Fitting an antibody to the FKBP-type domain of trigger factor

The binder covers a surface of loops, strands and short helical stretches, where aromatic and aliphatic side chains lie among polar ones. The target is the FKBP-type PPIase domain of Ehrlichia ruminantium trigger factor, and the binder is an antibody Fv. Every structure and outcome here is computed, and none is measured.

Target: GDKVVVDYQNRIKGKMLKGGDTKDLAVIVGRGLVLKDFEDQLIGMKIGESKSFPIQFPDNYGVAYLVGKSADVSVTVKNIFMMKAI

Starting design: VH: EVQLVQSGAEVKKPGASVKVSCKASGYTFTDYYIHWVRQAPGQGLEWIGGILPKNGKAKYRQKFQGRVTMTADTSTSTVYMELSSLRSEDTAVYYCARDMYGIDDPNPDDPEEVWGQGTLVTVSS VL: DVQVTQSPSSLSASVGDRVTITCRSSQSLQDFFKTNLLSWYLHKPGKAPQLLIYEASTRQSGVPDRFSGSGSGTDFTLTISSLQPEDFATYYCMQNFYKPYTFGQGTKVEIK

The predicted pose of the binder on its target:
Amino acid sequence: GDKVVVDYQNRIKGKMLKGGDTKDLAVIVGRGLVLKDFEDQLIGMKIGESKSFPIQFPDNYGVAYLVGKSADVSVTVKNIFMMKAI
Amino acid sequence: EVQLVQSGAEVKKPGASVKVSCKASGYTFTDYYIHWVRQAPGQGLEWIGGILPKNGKAKYRQKFQGRVTMTADTSTSTVYMELSSLRSEDTAVYYCARDMYGIDDPNPDDPEEVWGQGTLVTVSS
Amino acid sequence: DVQVTQSPSSLSASVGDRVTITCRSSQSLQDFFKTNLLSWYLHKPGKAPQLLIYEASTRQSGVPDRFSGSGSGTDFTLTISSLQPEDFATYYCMQNFYKPYTFGQGTKVEIK
Repeated sequence: GDKVVVDYQNRIKGKMLKGGDTKDLAVIVGRGLVLKDFEDQLIGMKIGESKSFPIQFPDNYGVAYLVGKSADVSVTVKNIFMMKAI
Repeated sequence: EVQLVQSGAEVKKPGASVKVSCKASGYTFTDYYIHWVRQAPGQGLEWIGGILPKNGKAKYRQKFQGRVTMTADTSTSTVYMELSSLRSEDTAVYYCARDMYGIDDPNPDDPEEVWGQGTLVTVSS
Repeated sequence: DVQVTQSPSSLSASVGDRVTITCRSSQSLQDFFKTNLLSWYLHKPGKAPQLLIYEASTRQSGVPDRFSGSGSGTDFTLTISSLQPEDFATYYCMQNFYKPYTFGQGTKVEIK
């Protein structure tokens, strides 16, 4: 339920994806508003911590160059905010 | 220039099958999905499915699963859509369309979606 | 399956009018890269559909700038700033986040 603000970069085969260098992205962990695999990697990270990991796109994904592909993601946590219960 | 040219109109009886062709030119045939979309009279657009010629794998909308087969012939750069057990509600114009994105080009400068001219399939007794 | 729903189903307008068509998705169409995977099409009888807008707001090459797309997540809008005689057609939104791709039911724009 926490709000995490991150910077991240995404690459396929070493190339930066369009929109894949994003700063100050806010993620509310557990809400399913972004890819679940990405959200799961943020769990337990601390402010200032950086992490690199792959994200798998499903076979039914709509974007042709991402179907069944793995993107390499680098993320840095900038802030963590506690969210009140809904 | 990228072109998709479809086979001509077909008239079929209920229970028959139809096979519509879509010949591609002007690009690397194996690099792009080909989709099929139809419009029945008085109805909206409906995605039927799509195929990647590189590996021959297709995905279909559930309502067509079991009645539709899409295939690709890389030697002639042609995609086929076969629809079986035809009914009157299958009367429609059928379009093939090339995906705007290639499978190996994550940052296209000028992505382009290309459509065939359409093929009227009429199912009547 | 992801559903998209258009509003209105039809409208009447005069040349020069501003026209707004909305599309609502059953789930967010914003992907990991903050790209909204929604397209807008124009369709006239006897012609293939014509892509107008992709990724919610990017105009396809050759499409006049009176057409614009906006919105994100679940709510999207196609705007025609000054309707021209050639714009009387049926308009569709389509999501391409997941296969099966799905179209809205269409919005017919008719001359008043």

Numbering runs sequentially along each chain, without an antibody scheme. Binder residues are marked heavy-chain or light-chain, and the residues they touch are the target's. Each variant is built from and compared with the working design, initially the starting sequence.

Variant 1. What follows from heavy-chain D to E at position 105 and N to L at 107, in CDR-H3, with light-chain D to R at 31, in CDR-L1? The old residues respectively graze Y65, hydrogen-bond to the M16 and K18 backbones, and hydrogen-bond to Y61.

Result: This is a poorer predicted binder and is dropped. The pose shifts, both new heavy-chain residues meet Y65, and arginine bonds to K18 and Y65. These gains may not repay the lost hydrogen bonds.

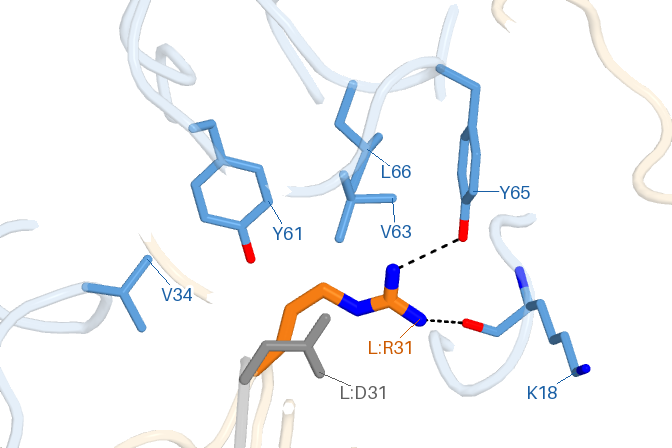
Light-chain D to R at position 31 near target K18, Y61 and Y65, with the old side chain gray, the new orange and target residues blue. Here and below, any dashes link polar atoms that lie close in one sampled model; the text goes by what most predictions agree on, which may be fewer bonds.

Variant 2. What if heavy-chain N to L at position 107 instead accompanies light-chain Q to R at 30 and K to M at 34? The glutamine brushes L33, and the lysine rests on L25.

Result: Predicted binding is about the same, so the working design stays. Methionine meets T22 and L25, arginine finds no steady partner, and leucine loses the asparagine's bonds. Gains and losses may cancel.

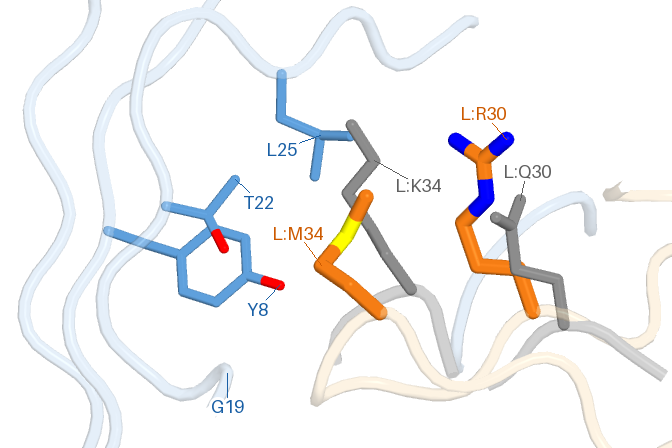
Light-chain Q to R at position 30 and K to M at 34, with target T22 and L25.

Variant 3. How do heavy-chain Y to L at position 33 and P to F at 106 fare with light-chain L to F at 37? The CDR-H1 tyrosine touches A64, the proline L17 and Y65, and the leucine V63.

Result: A far poorer predicted binder emerges and is discarded. Its placement is too uncertain for contacts to explain why.

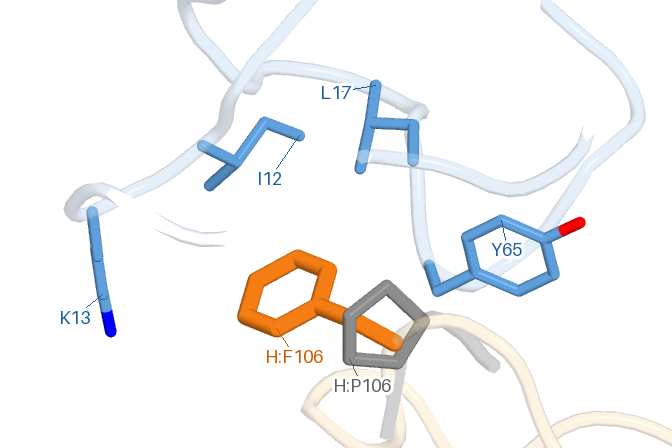
Heavy-chain P to F at position 106, with target L17 and Y65.

Variant 4. What about heavy-chain K to D at position 59 and D to W at 104, plus light-chain F to N at 33? The CDR-H2 lysine meets D59 and N60, the aspartate grazes K69, and the phenylalanine lies against N10, L17, F57 and L66.

Result: The variant is a slightly poorer predicted binder and is set aside. Neither new heavy-chain residue holds a contact. Asparagine bonds to Y8 and N10, perhaps partly offsetting the lost hydrophobic packing.

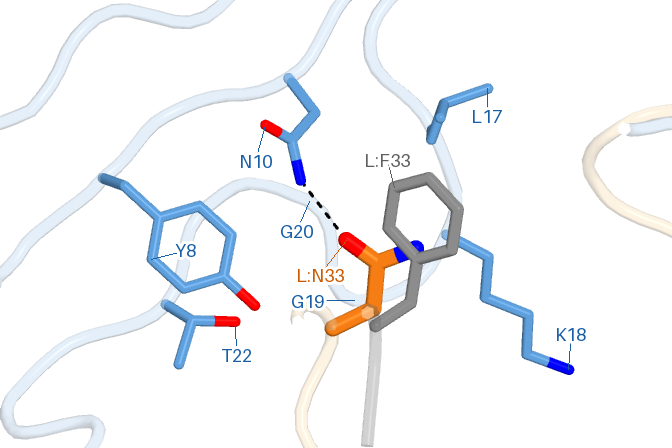
Light-chain F to N at position 33, with target Y8, N10 and G19.

Variant 5. What comes of heavy-chain Y to F at position 33 and P to W at 106, with light-chain N to T at 96, in CDR-L3? The tyrosine touches A64, the proline L17 and Y65, and the asparagine skims G62 and V63.

Result: Predicted binding hardly changes, and nothing is kept. Phenylalanine adds V67 and tryptophan reaches I12 and K15, but heavy-chain N107 loses its hydrogen bonds, possibly an even trade.

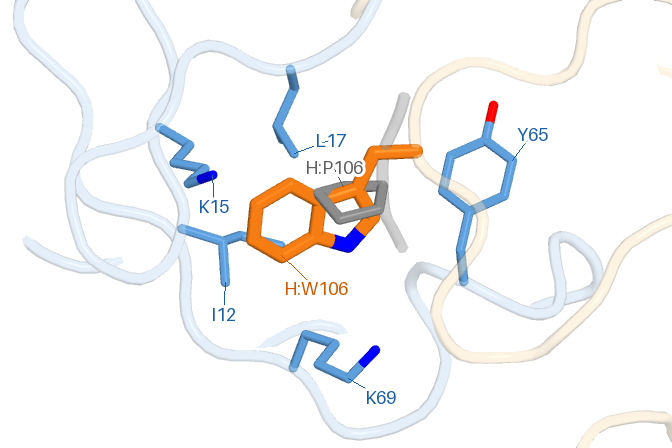
Heavy-chain P to W at position 106, with target I12, K15 and Y65.

Variant 6. How does heavy-chain Y to A at position 33 combine with light-chain K to M at 99? The tyrosine covers A64, and the lysine pairs backbones with N60.

Result: They make a poorer predicted binder and are dropped. Methionine preserves the backbone bond, while alanine loses A64, so removing the ring is a plausible but unisolated cause.

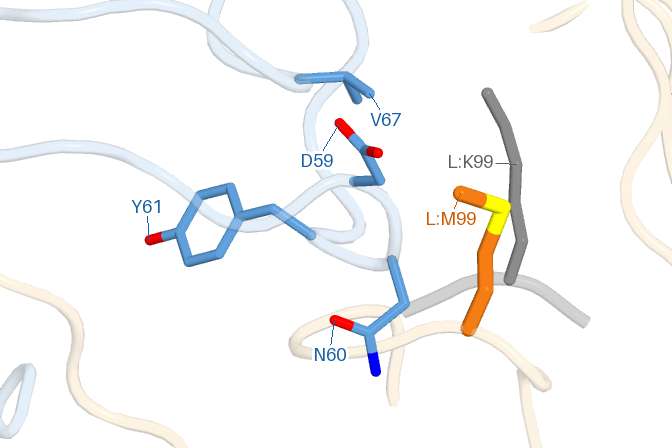
Light-chain K to M at position 99, with target N60 and Y61.

Variant 7. What happens with heavy-chain P to Y at position 106 and N to L at 107, plus light-chain F to H at 97? The old heavy-chain pair contacts M16, L17, K18 and Y65, and the phenylalanine Y61 and G62.

Result: An equivalent predicted binder leaves the working design in place. Tyrosine bonds to K18 and K69, perhaps replacing the asparagine's lost bonds, and histidine retains the phenylalanine's contacts.

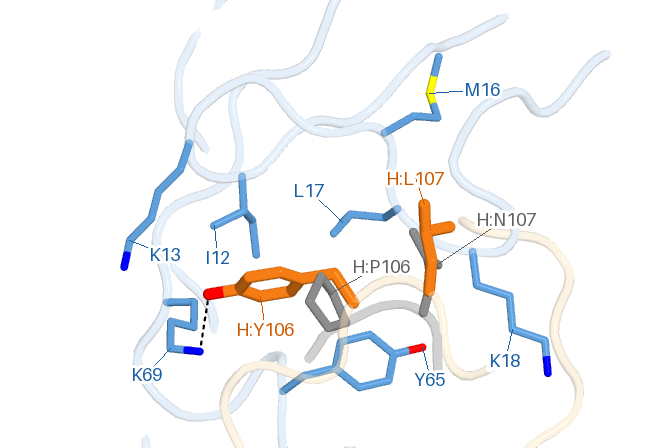
Heavy-chain P to Y at position 106 and N to L at 107, with target L17, K18 and K69.

Variant 8. What does light-chain Y to L at position 98 do alone? The tyrosine lies against N60 and Y61.

Result: Predicted binding stays roughly level, and the edit is not adopted. Leucine touches the same pair, suggesting that the ring is dispensable.

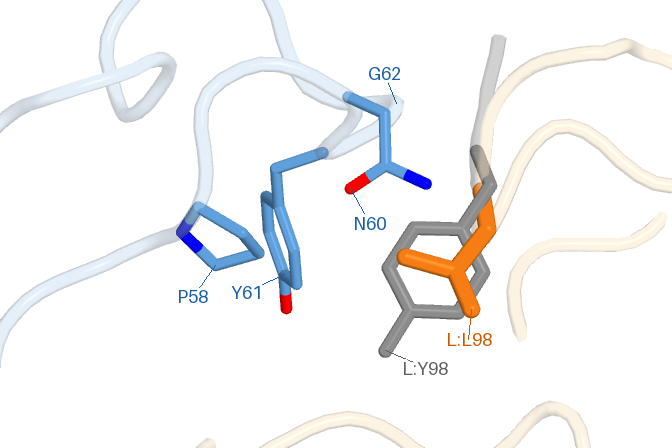
Light-chain Y to L at position 98, with target N60 and Y61.

Variant 9. What if light-chain Y to L at position 98 joins light-chain D to R at 31 and heavy-chain D to E at 105? The aspartates respectively bond to Y61 and graze Y65.

Result: This slightly better predicted binder becomes the working design. Arginine lies against Y61 and L66, while leucine and glutamate keep their predecessors' contacts. Added packing may help, though no single edit can be credited.

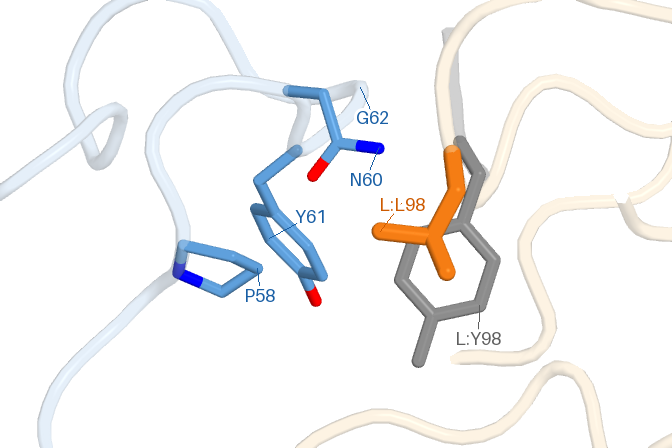
Light-chain Y to L at position 98, with target P58, N60 and Y61.

Variant 10. How do light-chain F to L at position 33 and L to I at 37 fare? The phenylalanine now touches Y8, L25, V34 and F38, and the leucine Y61 and V63.

Result: Neither is kept, since predicted binding is much the same. The new leucine meets N10, L17 and F57, and isoleucine retains V63. One hydrophobic arrangement seems to substitute for another.

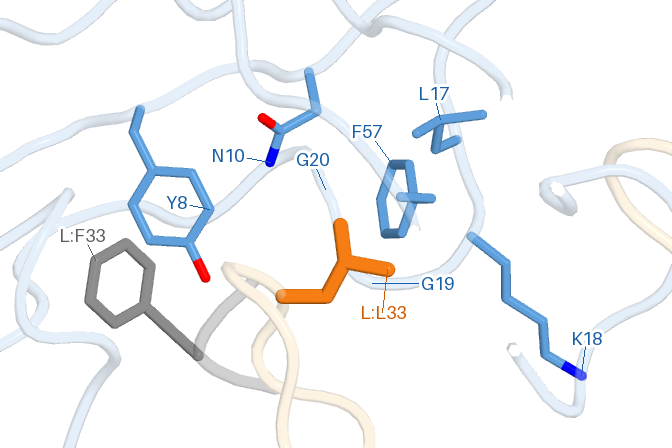
Light-chain F to L at position 33, old binder overlaid on the new pose, with target N10, L17 and F57.

Variant 11. What does light-chain K to M at position 34 do alone? The lysine now only skims G19 and T22.

Result: It gives a comparable predicted binder and is not retained. The pose shifts and methionine reaches L17, but light-chain S28 releases L33, possibly cancelling the gain.

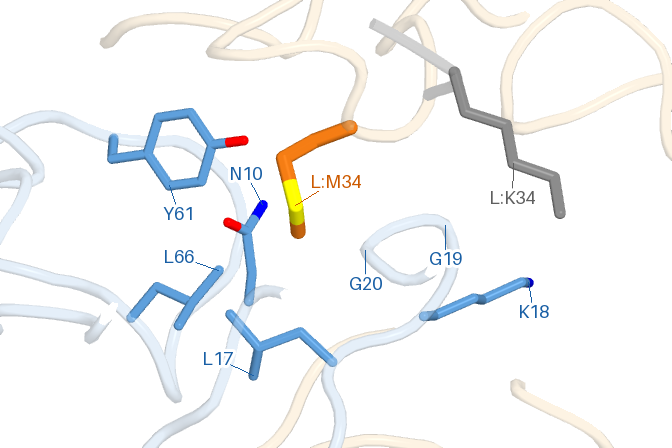
Overlay of light-chain K to M at position 34, with target L17 and G19.

Variant 12. What follows from heavy-chain P to D at position 108, where proline brushes K18?

Result: The working design takes this edit, which yields a slightly better predicted binder. Aspartate still only brushes K18, but heavy-chain E105 gains a bond to that residue's backbone and packing against Y65. A freer loop or negative charge near the lysine may be responsible.

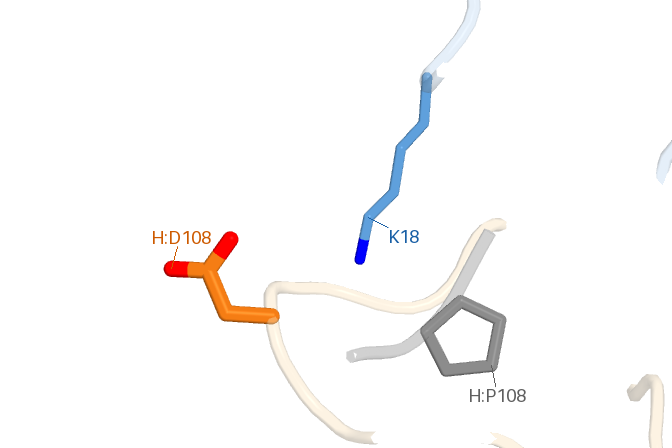
Overlay of heavy-chain P to D at position 108, with target K18.

Variant 13. What about light-chain F to M at position 32? The ring sits against L35, F57, P58 and Y61.

Result: Methionine makes a poorer predicted binder, so phenylalanine stays. The new residue contacts Y8, F38, I55 and V73 instead. A flat ring probably fits the aromatic and proline surface better than a flexible chain.

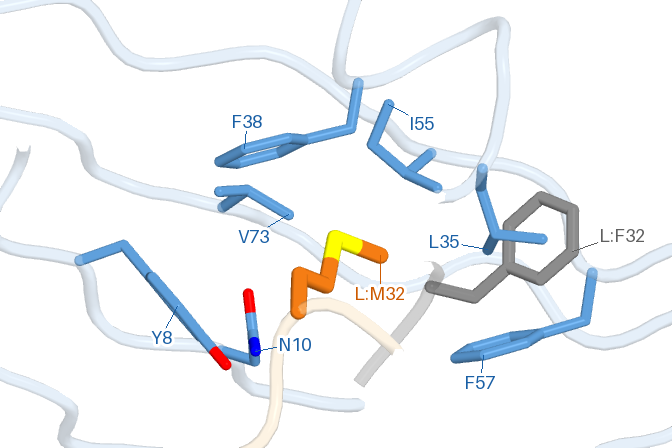
Overlay of light-chain F to M at position 32, with target Y8, F38 and F57.

Variant 14. How does heavy-chain P to M at position 106 fare? Proline rests on Y65, and its backbone bonds to K18.

Result: The edit is dropped for giving a poorer predicted binder. Methionine adds I12, K15 and L17, but heavy-chain G102 and E105 lose hydrogen bonds. In this design, proline may hold its neighbors in place.

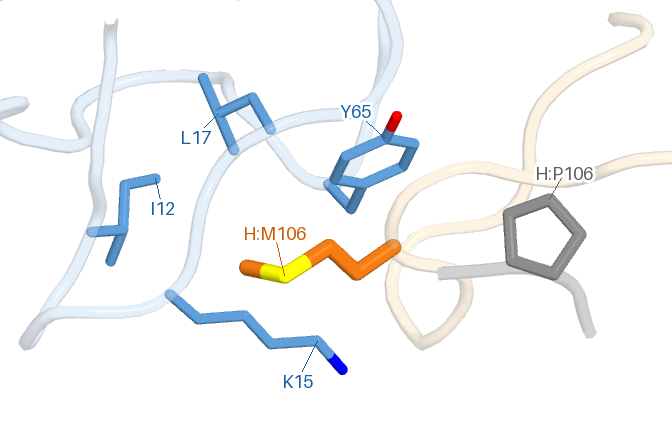
Overlay of heavy-chain P to M at position 106, with target I12, K15, L17 and Y65.

Variant 15. What comes of heavy-chain I to Y at position 103 with light-chain R to Q at 31 and K to N at 34? The isoleucine grazes A64 and Y65, the arginine now pairs backbones with L35, and the lysine contacts Y8 and T22.

Result: This is probably a poorer predicted binder, and it is not kept. Tyrosine meets K69, glutamine bonds to Y61, and asparagine to G19 and T22. The pose shifts, however, and losing the heavy-chain G102 and E105 bonds may outweigh these additions.

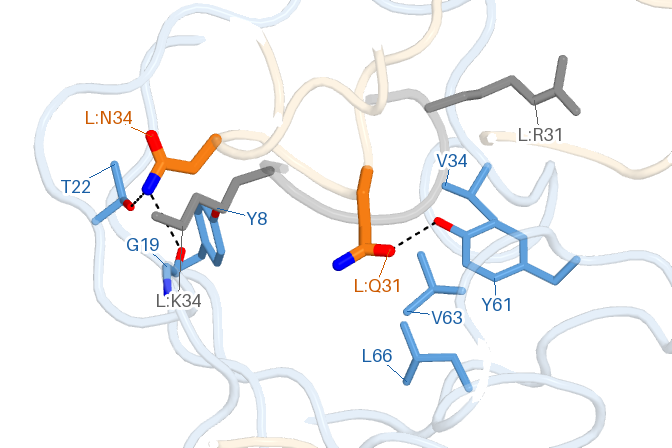
Overlay of light-chain R to Q at position 31 and K to N at 34, with target G19, T22 and Y61.

Variant 16. What do light-chain Q to R at position 30 and K to M at 34 do together here? The glutamine touches L33, and the lysine Y8 and T22.

Result: The pair gives a better predicted binder and is carried forward. Arginine bonds to Y8 and T22 and lies along L25 and L33, while methionine settles among L17, G19, G20, F57 and L66. Since variants 2 and 11 bring no gain, the benefit likely depends on the surrounding sequence and loop placement.

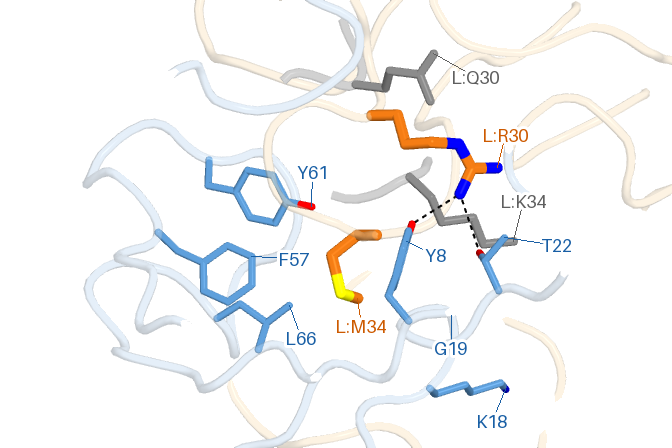
Light-chain Q to R at position 30 and K to M at 34, with target Y8, T22, F57 and L66.

Variant 16 is the best overall, a far better predicted binder than the start, with a moderately confident modelled interface. It carries heavy-chain E105 and D108 and light-chain R30, R31, M34 and L98.

Final design: VH: EVQLVQSGAEVKKPGASVKVSCKASGYTFTDYYIHWVRQAPGQGLEWIGGILPKNGKAKYRQKFQGRVTMTADTSTSTVYMELSSLRSEDTAVYYCARDMYGIDEPNDDDPEEVWGQGTLVTVSS VL: DVQVTQSPSSLSASVGDRVTITCRSSQSLRRFFMTNLLSWYLHKPGKAPQLLIYEASTRQSGVPDRFSGSGSGTDFTLTISSLQPEDFATYYCMQNFLKPYTFGQGTKVEIK

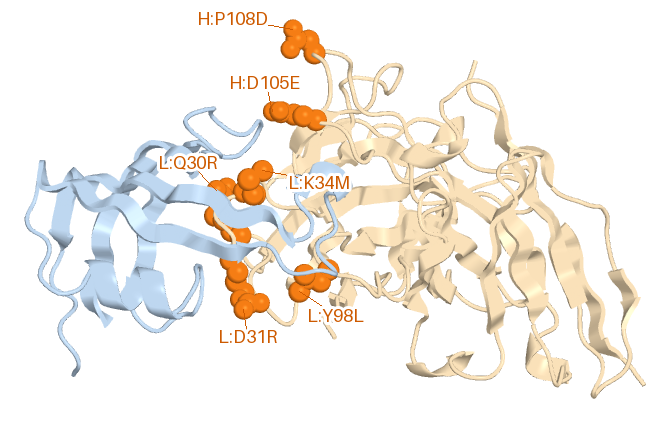
The whole final complex, target pale blue and binder pale orange, with side chains that differ from the start as orange spheres.

The predictions favor a hydrophobic CDR-L1 tip: an aromatic ring at light-chain 32 against F57, P58 and Y61, a nonpolar residue at light-chain 33, and methionine at light-chain 34, accompanied by light-chain R30 bonding to Y8 and T22. In CDR-L3, light-chain F97, K99 and Y101 hold target N60 to G62, largely through backbone hydrogen bonds, and light-chain 98 accepts leucine or tyrosine.

In CDR-H3, they favor heavy-chain P106 against Y65 with acidic neighbors, heavy-chain E105 forming a salt bridge with K15 and heavy-chain D108 lying near K18. They discourage methionine at light-chain 32 or heavy-chain 106 and, less certainly, removing the ring at heavy-chain 33 or adding contacts at the cost of existing backbone bonds.